# Substitutions in a minibinder against a DUF3168 protein

The target was a DUF3168 domain-containing protein from Methylocystaceae.

Target sequence: MTFAPVALHRAMRARLVATPAVIAAVPVAQIVDAQTRPEAPAVIQIGEGTALRENLTLSRRHARVLAKLDVWTLAGGTSAARNIAGLVADALRADLDLADGFRILDQQIERVVFSRDPSSERGHATLYVGVLIEEPIQ

Starting binder sequence: SRRQDYLRRMRRAAERELRRNGKNPDDFDFDEFFADQEEDIFAGHEDDDEWMEVEIDFVAKHILALMQ

Predicted complex (target, then binder):
Amino acid sequence: MTFAPVALHRAMRARLVATPAVIAAVPVAQIVDAQTRPEAPAVIQIGEGTALRENLTLSRRHARVLAKLDVWTLAGGTSAARNIAGLVADALRADLDLADGFRILDQQIERVVFSRDPSSERGHATLYVGVLIEEPIQ
Amino acid sequence: SRRQDYLRRMRRAAERELRRNGKNPDDFDFDEFFADQEEDIFAGHEDDDEWMEVEIDFVAKHILALMQ
């Protein structure tokens, strides 16, 4: 049985690597799980989400999952990170296709935050994605 | 504690969200909710202030949905 945050993580990665505009800006090898940021011109890190459940029983029908994605750029400052965050947001606009009987009932970008290191021109954007997921019947 | 401060903020945000939407916060068992989900709320993110700020709003929306 796949856990809802894991299903979401896999679906987000699959969507990004399948989106030509995204992989033109960030090569597939640089779309990675949450780890130490690799040294590359652009990186997308996909974080693991946390789930909020409706009750204490294992027969739960719904989970709300909050997850984040981090965009890092080495050059171009916040403009490069902002552009890539826009491509990511566009890619995640349509409801994701979840595996293993999970269904998205609601999907939205909860927040996008931009920051920069003024001394290095490195850009950073964080996208927070919230989804309501209907879990498969056990 | 830092965790307890976030839990208080989450509760207050949820109470505001409930009242804004015509619900009575006294009808929701916050102690039971947070006891059940505390580990998931803080797992991996407790020292990430930006995440926690986003999660405060996210939890409030979740609690509202539970009462609808």
């Amino acid at each position: 049985m796949t856990f809802a945050p894991v299903a979401l993580h896999r679906a987000m990665r699959a969507r990004l690597v399948a989106t030509p505009a995204v992989i033109a800006a960030v090569p597939v090898a640089q779309i990675v799980d949450a780890q130490t940021r690799p040294e590359a011109p652009a990186v997308i890190q996909i974080g693991e989400g946390t789930a909020l459940r409706e009750n204490l029983t294992l027969s739960r029908r719904h989970a709300r999952v909050l997850a984040k994605l981090d965009v890092w750029t080495l050059a171009g400052g916040t403009s490069a990170a902002r552009n890539i965050a826009g491509l990511v947001a566009d890619a995640l606009r349509a409801d994701l296709d979840l595996a293993d009987g999970f269904r998205i009932l609601d999907q939205q970008i909860e927040r996008v935050v931009f920051s920069r290191d003024p001394s290095s021109e490195r850009g950073h954007a964080t996208l927070y994605v919230g989804v309501l997921i209907e879990e498969p019947i056990q | 504690s830092r965790r307890q401060d976030y839990l208080r903020r989450m509760r207050r945000a949820a109470e505001r969200e409930l009242r804004r939407n015509g619900k009575n916060p006294d009808d929701f068992d916050f102690d039971e909710f947070f006891a059940d989900q505390e580990e998931d709320i803080f797992a991996g993110h407790e020292d990430d202030d930006e995440w926690m700020e986003v999660e405060i709003d996210f939890v409030a929306k979740h609690i509202l949905a539970l009462m609808q």

Every structure and outcome here was computed rather than measured, so the effects on binding are at best reasonable guesses.

1. With Gln37Trp+Lys61Tyr, the complex was predicted to be less stable than with the starting design, the first reference. Binder Gln37, in helix 2, had lain against target Leu52 and Arg53 and hydrogen-bonded to the Arg53 backbone, while Lys61, in helix 3, had formed a salt bridge with target Glu110. The mutant could not be placed reliably. Trading two polar interactions for bulky rings was a plausible cause, though neither substitution could be singled out.

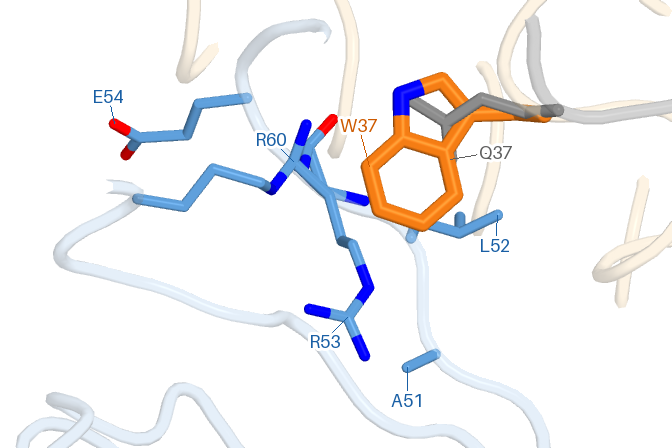
Gln37Trp overlaid on the reference pose, with the old side chain in gray, the new one in orange, and target residues including Leu52 and Arg53 in blue. Each close-up shows one of several predicted models, with close polar atoms joined by dashes; the text counts only contacts that most of the models share.

2. Phe58Leu was probably a neutral change for predicted binding, and the reference stayed. The ring of binder Phe58, in helix 3, had covered target Leu52, Arg64, Val65, Leu66, Glu110 and Gly130, whereas leucine reached only Arg64 and Gly130. The binder shifted: its Gln37 exchanged the bond to the target Arg53 backbone for one to Arg64, and its Asp40 backbone picked up Arg53. That rearrangement may have offset the lost packing.

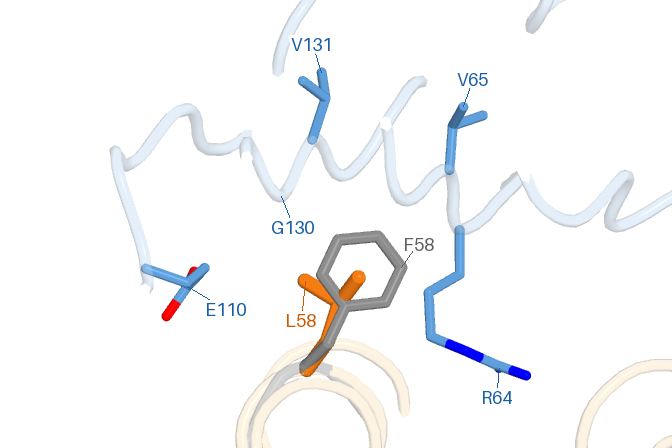
Phe58Leu, with the old binder overlaid on the new pose, near target Arg64, Glu110 and Gly130.

3. There was reason to expect much weaker binding from Gln37Asp+Glu50Asp+Glu55Leu+Ala65Ile. Along binder helix 3, Glu50 had touched target Val113 and hydrogen-bonded to Tyr128, Glu55 had rested on target Leu66, and Ala65 had only grazed target Arg64. No trustworthy arrangement emerged for the mutant. Aspartate lacks the hydrogen-bond donor of binder Gln37, which might have mattered beside the target backbone, but the four effects could not be separated.

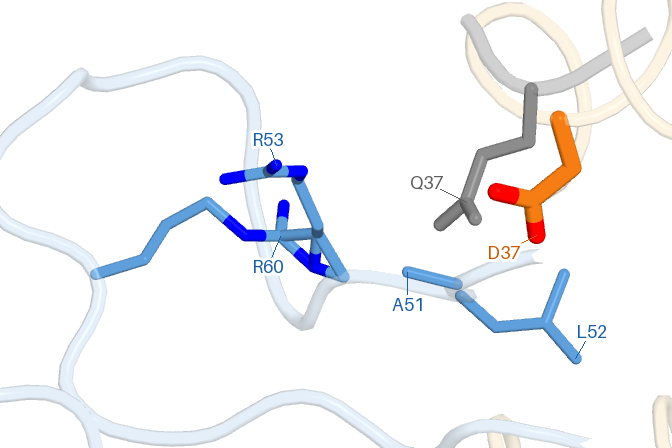
Gln37Asp overlaid on the reference pose, beside target Ala51, Leu52 and Arg53.

4. Asp40Trp against the reference was roughly a tie in modelled binding, and it was not kept. Binder Asp40, in helix 2, had brushed target Thr50 and Ala51, and the much larger indole merely skimmed those two and Arg53. Elsewhere, binder Val59 gained contact with target Leu52, while binder His62 lost its hydrogen bond to the target Arg53 backbone. Extra bulk at position 40 apparently found little to fill.

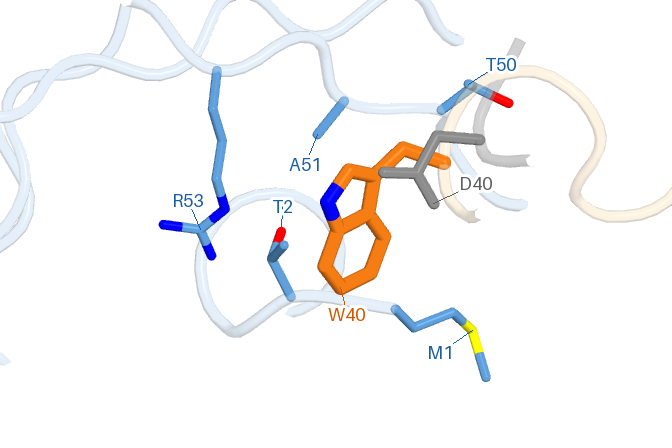
Asp40Trp with target Thr50, Ala51 and Arg53.

5. Given Asp36Glu+Asp48Arg+Glu50Tyr+Phe58Ser, the binder was predicted to hold the target far less strongly, and its position became uncertain. Binder Asp48, in a loop, had paired with target Lys68, so arginine would put like charges together. Serine would remove most of the broad surface of binder Phe58, and tyrosine would alter the contact with target Tyr128. Any of these could have hurt, whereas binder Asp36 had scarcely reached target Asn55.

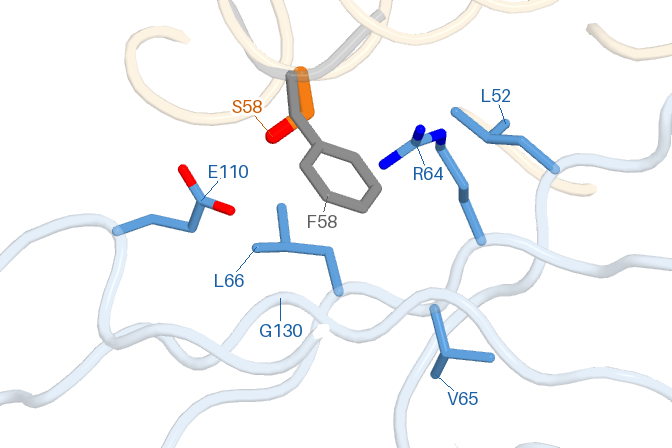
Phe58Ser overlaid on the reference pose, facing target Leu52, Arg64, Leu66 and Gly130.

6. Once the binder acquired His45Leu+Glu50Met+Phe58Ile+Leu66Pro, the modelled complex was far less stable, with no dependable geometry. Binder Leu66 had leaned on target Glu54, and proline there could have disturbed the end of helix 3. The mutant also replaced the hydrogen-bonding carboxylate of binder Glu50 and the flat ring of Phe58, so the cause remained open. Binder His45, in the loop, had made only marginal contact with target Glu48 and Thr50.

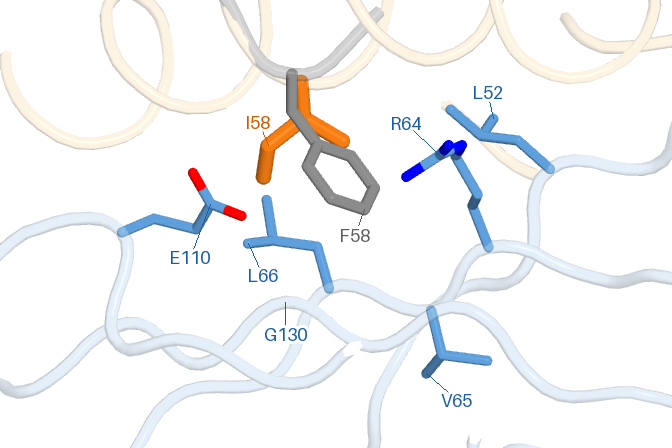
Phe58Ile overlaid on the reference pose, among target Leu52, Arg64, Leu66 and Glu110.

7. Gln37Phe+Lys61Ala was, by prediction, probably a worse binder, and no clear binding mode was found. As in the first mutant, the binder gave up both the amide that bonded to the target Arg53 backbone and the charge that paired with target Glu110. A similar result from different replacements suggested that at least one of these polar groups was useful, or that a ring fitted poorly at position 37.

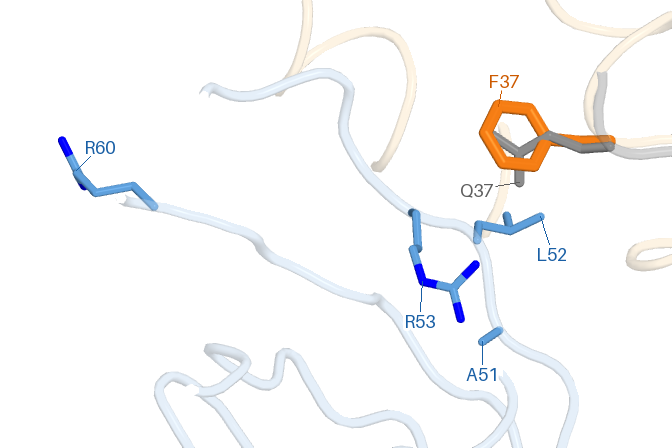
Gln37Phe beside target Ala51, Leu52, Arg53 and Arg60.

8. Trp51Tyr+Val54Leu could be expected to weaken binding greatly. These binder residues sat a turn apart on helix 3, Trp51 spreading over target Leu66, Ala67, Lys68 and Tyr128, and Val54 fitting against target Leu66, Arg111 and Tyr128. Although both substitutions were chemically conservative, the mutant had no convincing placement. This patch seemed sensitive to shape, with a smaller ring, a longer aliphatic chain or both spoiling the fit.

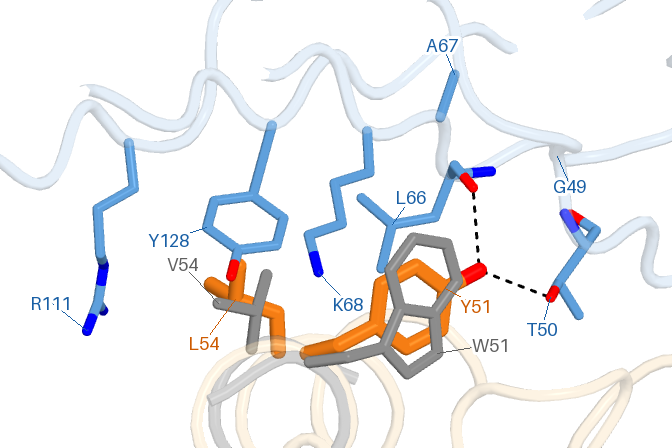
Trp51Tyr+Val54Leu with target Leu66, Ala67, Lys68, Arg111 and Tyr128.

9. Between Ile41Ala+Asp48Glu+Glu50Gln+Lys61Asp and the reference, the predicted advantage in binding lay heavily with the reference. The mutant's contacts were too uncertain to read. Alanine would shorten the helix 2 side chain that had touched target Leu52, and aspartate at binder position 61 would face target Glu110 with a like charge. Those looked more disruptive than the milder changes near target Lys68 and Tyr128, but none was isolated.

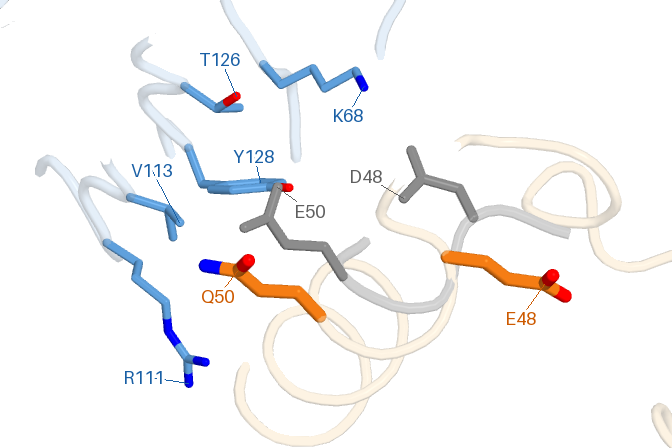
Asp48Glu+Glu50Gln overlaid on the reference pose, near target Lys68, Val113 and Tyr128.

10. Carrying Asp36Asn+Gln37Met+His45Asn+His62Glu, the binder was expected to bind much less strongly, and it did not settle into a credible orientation. Binder Gln37 and His62, from helices 2 and 3, had each contacted target Leu52 and hydrogen-bonded to the Arg53 backbone. Replacing both may have loosened the hold on that strand. The other two substitutions fell at positions that had hardly met the target.

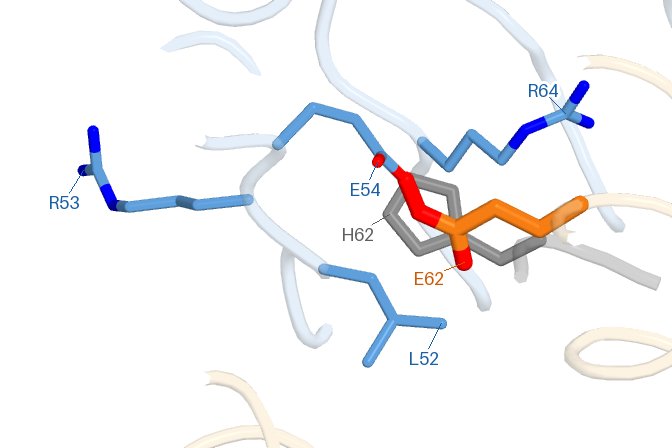
Binder His62Glu beside target Leu52, Arg53, Glu54 and Arg64.

11. Asp40Asn+His45Asn was probably a better binder in the prediction, and it became the reference. Where binder Asp40 had made glancing contact, Asn40 hydrogen-bonded to the backbone of target Ala51, while binder Asn45 remained at the fringe near target Thr50. An amide can donate to a backbone carbonyl, as a carboxylate cannot, which offered an explanation, although the two substitutions were not separated.

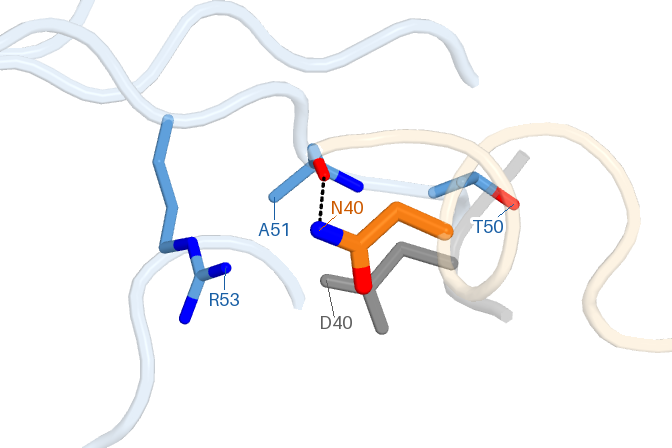
Asp40Asn with target Thr50, Ala51 and Arg53.

12. There were grounds to expect far weaker binding with Phe58Glu, for which no reliable complex was obtained. The binder's ring had spanned target Leu52, Leu66 and Gly130 as well as Arg64, Val65 and Glu110. Glutamate would surrender much of that nonpolar contact and bring an acid toward target Glu110, apparently more than this reference could absorb.

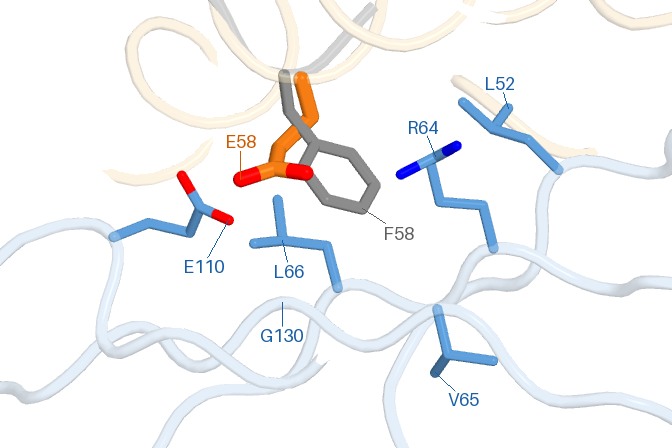
Phe58Glu overlaid on the reference pose, facing target Leu52, Arg64, Leu66 and Glu110.

13. Set against the reference, Glu55Met had a large advantage in predicted binding and was carried forward. Binder Glu55 had held a charged side chain against target Leu66. Methionine kept that contact and also reached target Thr50. A flexible nonpolar chain presumably suited the leucine surface better, since it could be buried without the cost of stripping water from a carboxylate.

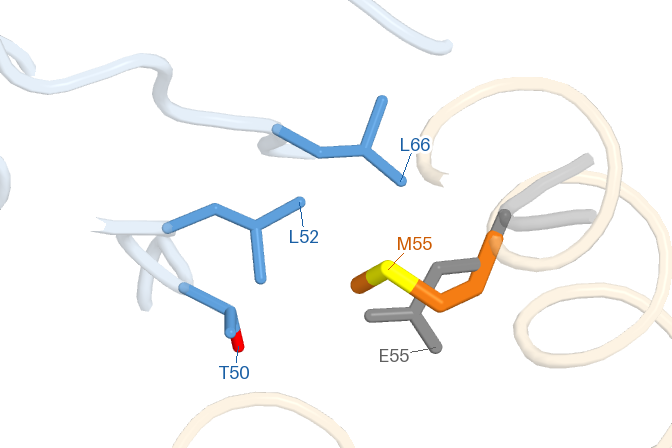
Glu55Met with target Thr50, Leu52 and Leu66.

14. When Phe58Glu was made in the Met55 reference, the binder was predicted to bind less strongly. This time the contacts could be read: binder Glu58 formed a salt bridge with target Arg64, but lay near target Glu110 and lost the ring's other packing. Binder Glu50 also traded its hydrogen bond to target Tyr128 for a salt bridge with Arg111, and binder Asp48 took up Tyr128. The new pairings seemed insufficient to repay the loss of the ring.

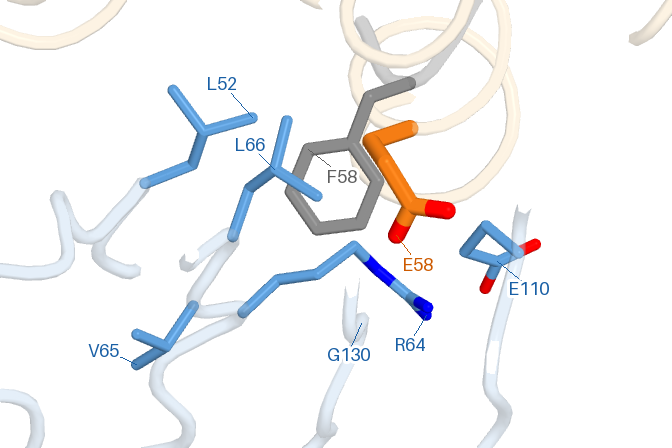
Phe58Glu among target Leu52, Arg64, Leu66 and Glu110.

15. With Asn40Arg+Glu50Lys, the complex was computed to be less stable. Binder Asn40 only lightly touched the target in this reference, and arginine brought a positive charge close to target Arg53. Binder Lys50 lost the hydrogen bond to target Tyr128 and kept only slight contact with Val113, Ser115 and Tyr128. Both sites lay near target arginines, so added positive charge was a reasonable suspect.

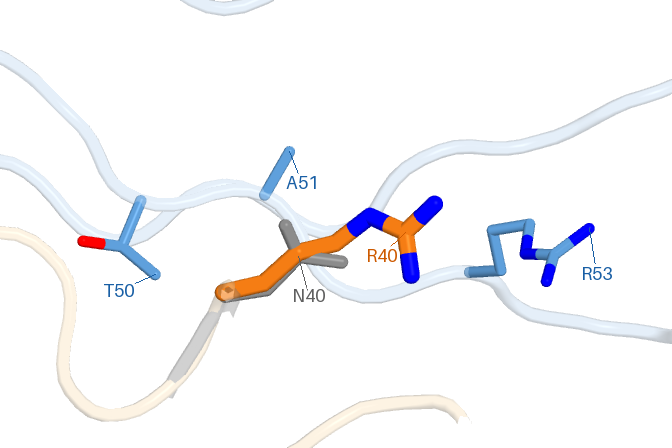
Asn40Arg beside target Thr50, Ala51 and Arg53.

16. Glu50Asp alone was probably neutral for modelled binding and was not adopted. The shorter acid stayed against target Val113 and Tyr128, losing the Tyr128 hydrogen bond but forming a salt bridge with target Arg111. Binder Asp57 lost its own bridge to that arginine, so one pairing in effect replaced another. Binder Met55 also let go of target Thr50, suggesting that this contact was not its main contribution.

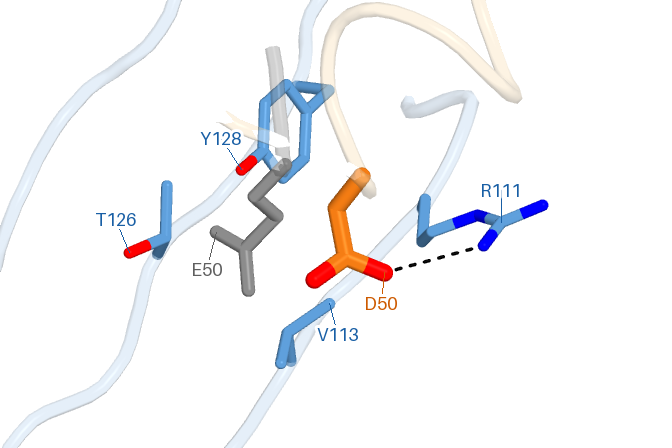
Glu50Asp with target Arg111, Val113 and Tyr128.

17. There was reason to expect stronger binding from Gln37Asn+Glu50Asp+Phe58Glu+His62Phe, and this mutant became the reference. Binder Asn37 preserved the bond to the target Arg53 backbone, and Asp50 again paired with target Arg111. Binder Glu58 bridged to target Arg64 and touched Leu66, though it remained close to Glu110. Binder Phe62 gave up histidine's hydrogen bonds and its contact with target Glu54, but extended from Leu52 and Arg64 onto Arg53, Ala63, Leu132 and the target's own His62. In helix 2, binder Asn40 bonded to target Thr50 and Ala51. The new ring may have made up for the one removed a turn earlier, but His62Phe was never tried alone, so the gain belonged to the combination.

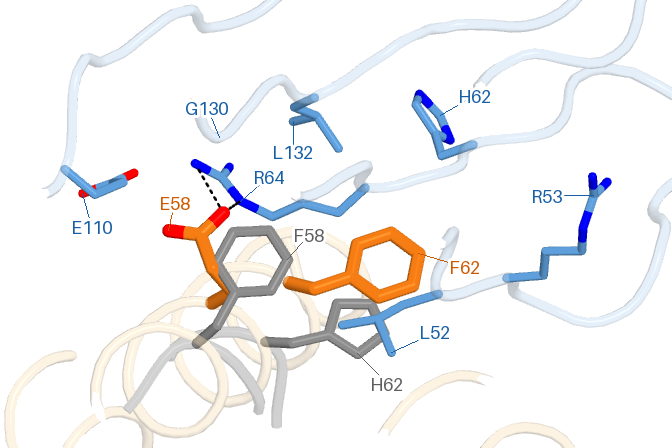
Binder Phe58Glu+His62Phe with target Leu52, Arg53, His62, Arg64, Glu110 and Leu132.

18. Comparing Met55Ile+Lys61Thr with the reference, predicted binding strongly favored the reference. Binder Met55 had now spanned target Leu52 and Leu66, but the shorter, branched isoleucine reached only Leu66. Binder Lys61 had lain along target Arg64, despite their like charges, and paired with Glu110, whereas threonine lost the salt bridge and hardly reached Arg64. Either loss could have mattered, and removing the lysine may also have left binder Glu58 and target Glu110 without a shared countercharge.

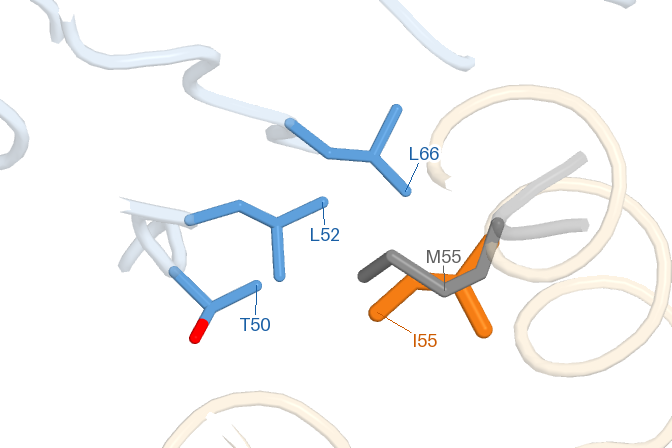
Met55Ile with target Thr50, Leu52 and Leu66.

The best design overall was mutant 17, which carried Gln37Asn+Asp40Asn+His45Asn+Glu50Asp+Glu55Met+Phe58Glu+His62Phe. It was predicted to bind far better than the starting design, and its interface was modelled with confidence.

Final binder sequence: SRRQDYLRRMRRAAERELRRNGKNPDDFDFDEFFADNEENIFAGNEDDDDWMEVMIDEVAKFILALMQ

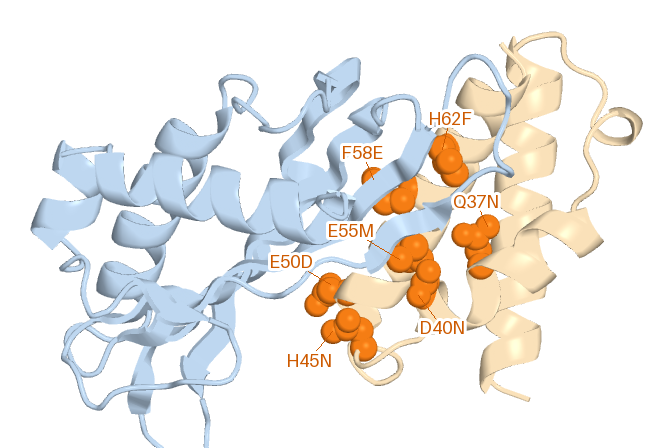
The whole final complex, with the target in pale blue, the binder in pale orange and the side chains that differ from the start as orange spheres.

Taken together, the predictions favored a binder that laid nonpolar side chains from helix 3 across the target's strands. Binder Trp51 and Val54 covered target Leu66 and Tyr128, and Met55 spanned target Leu52 and Leu66, its substitution for glutamate being the clearest single gain. Binder Ile41, Val59 and Phe62 also gathered around target Leu52. A sizeable hydrophobic residue seemed necessary at binder position 58 or 62, since Glu58 was unfavorable alone and accepted only in a combination that included Phe62.

Around that core, the favored design had small neutral amides at binder positions 37 and 40, bonding to the target backbone at Arg53 and Ala51. It placed acids at 48, 50 and 58 opposite target Lys68, Arg111 and Arg64, and a lysine at 61 opposite target Glu110. The predictions argued against an acid at binder position 55 and, less certainly because these substitutions came in groups, against bulky residues at 37, positive charges at 40, 48 or 50, reshaping the Trp51 and Val54 pair, and removing Lys61.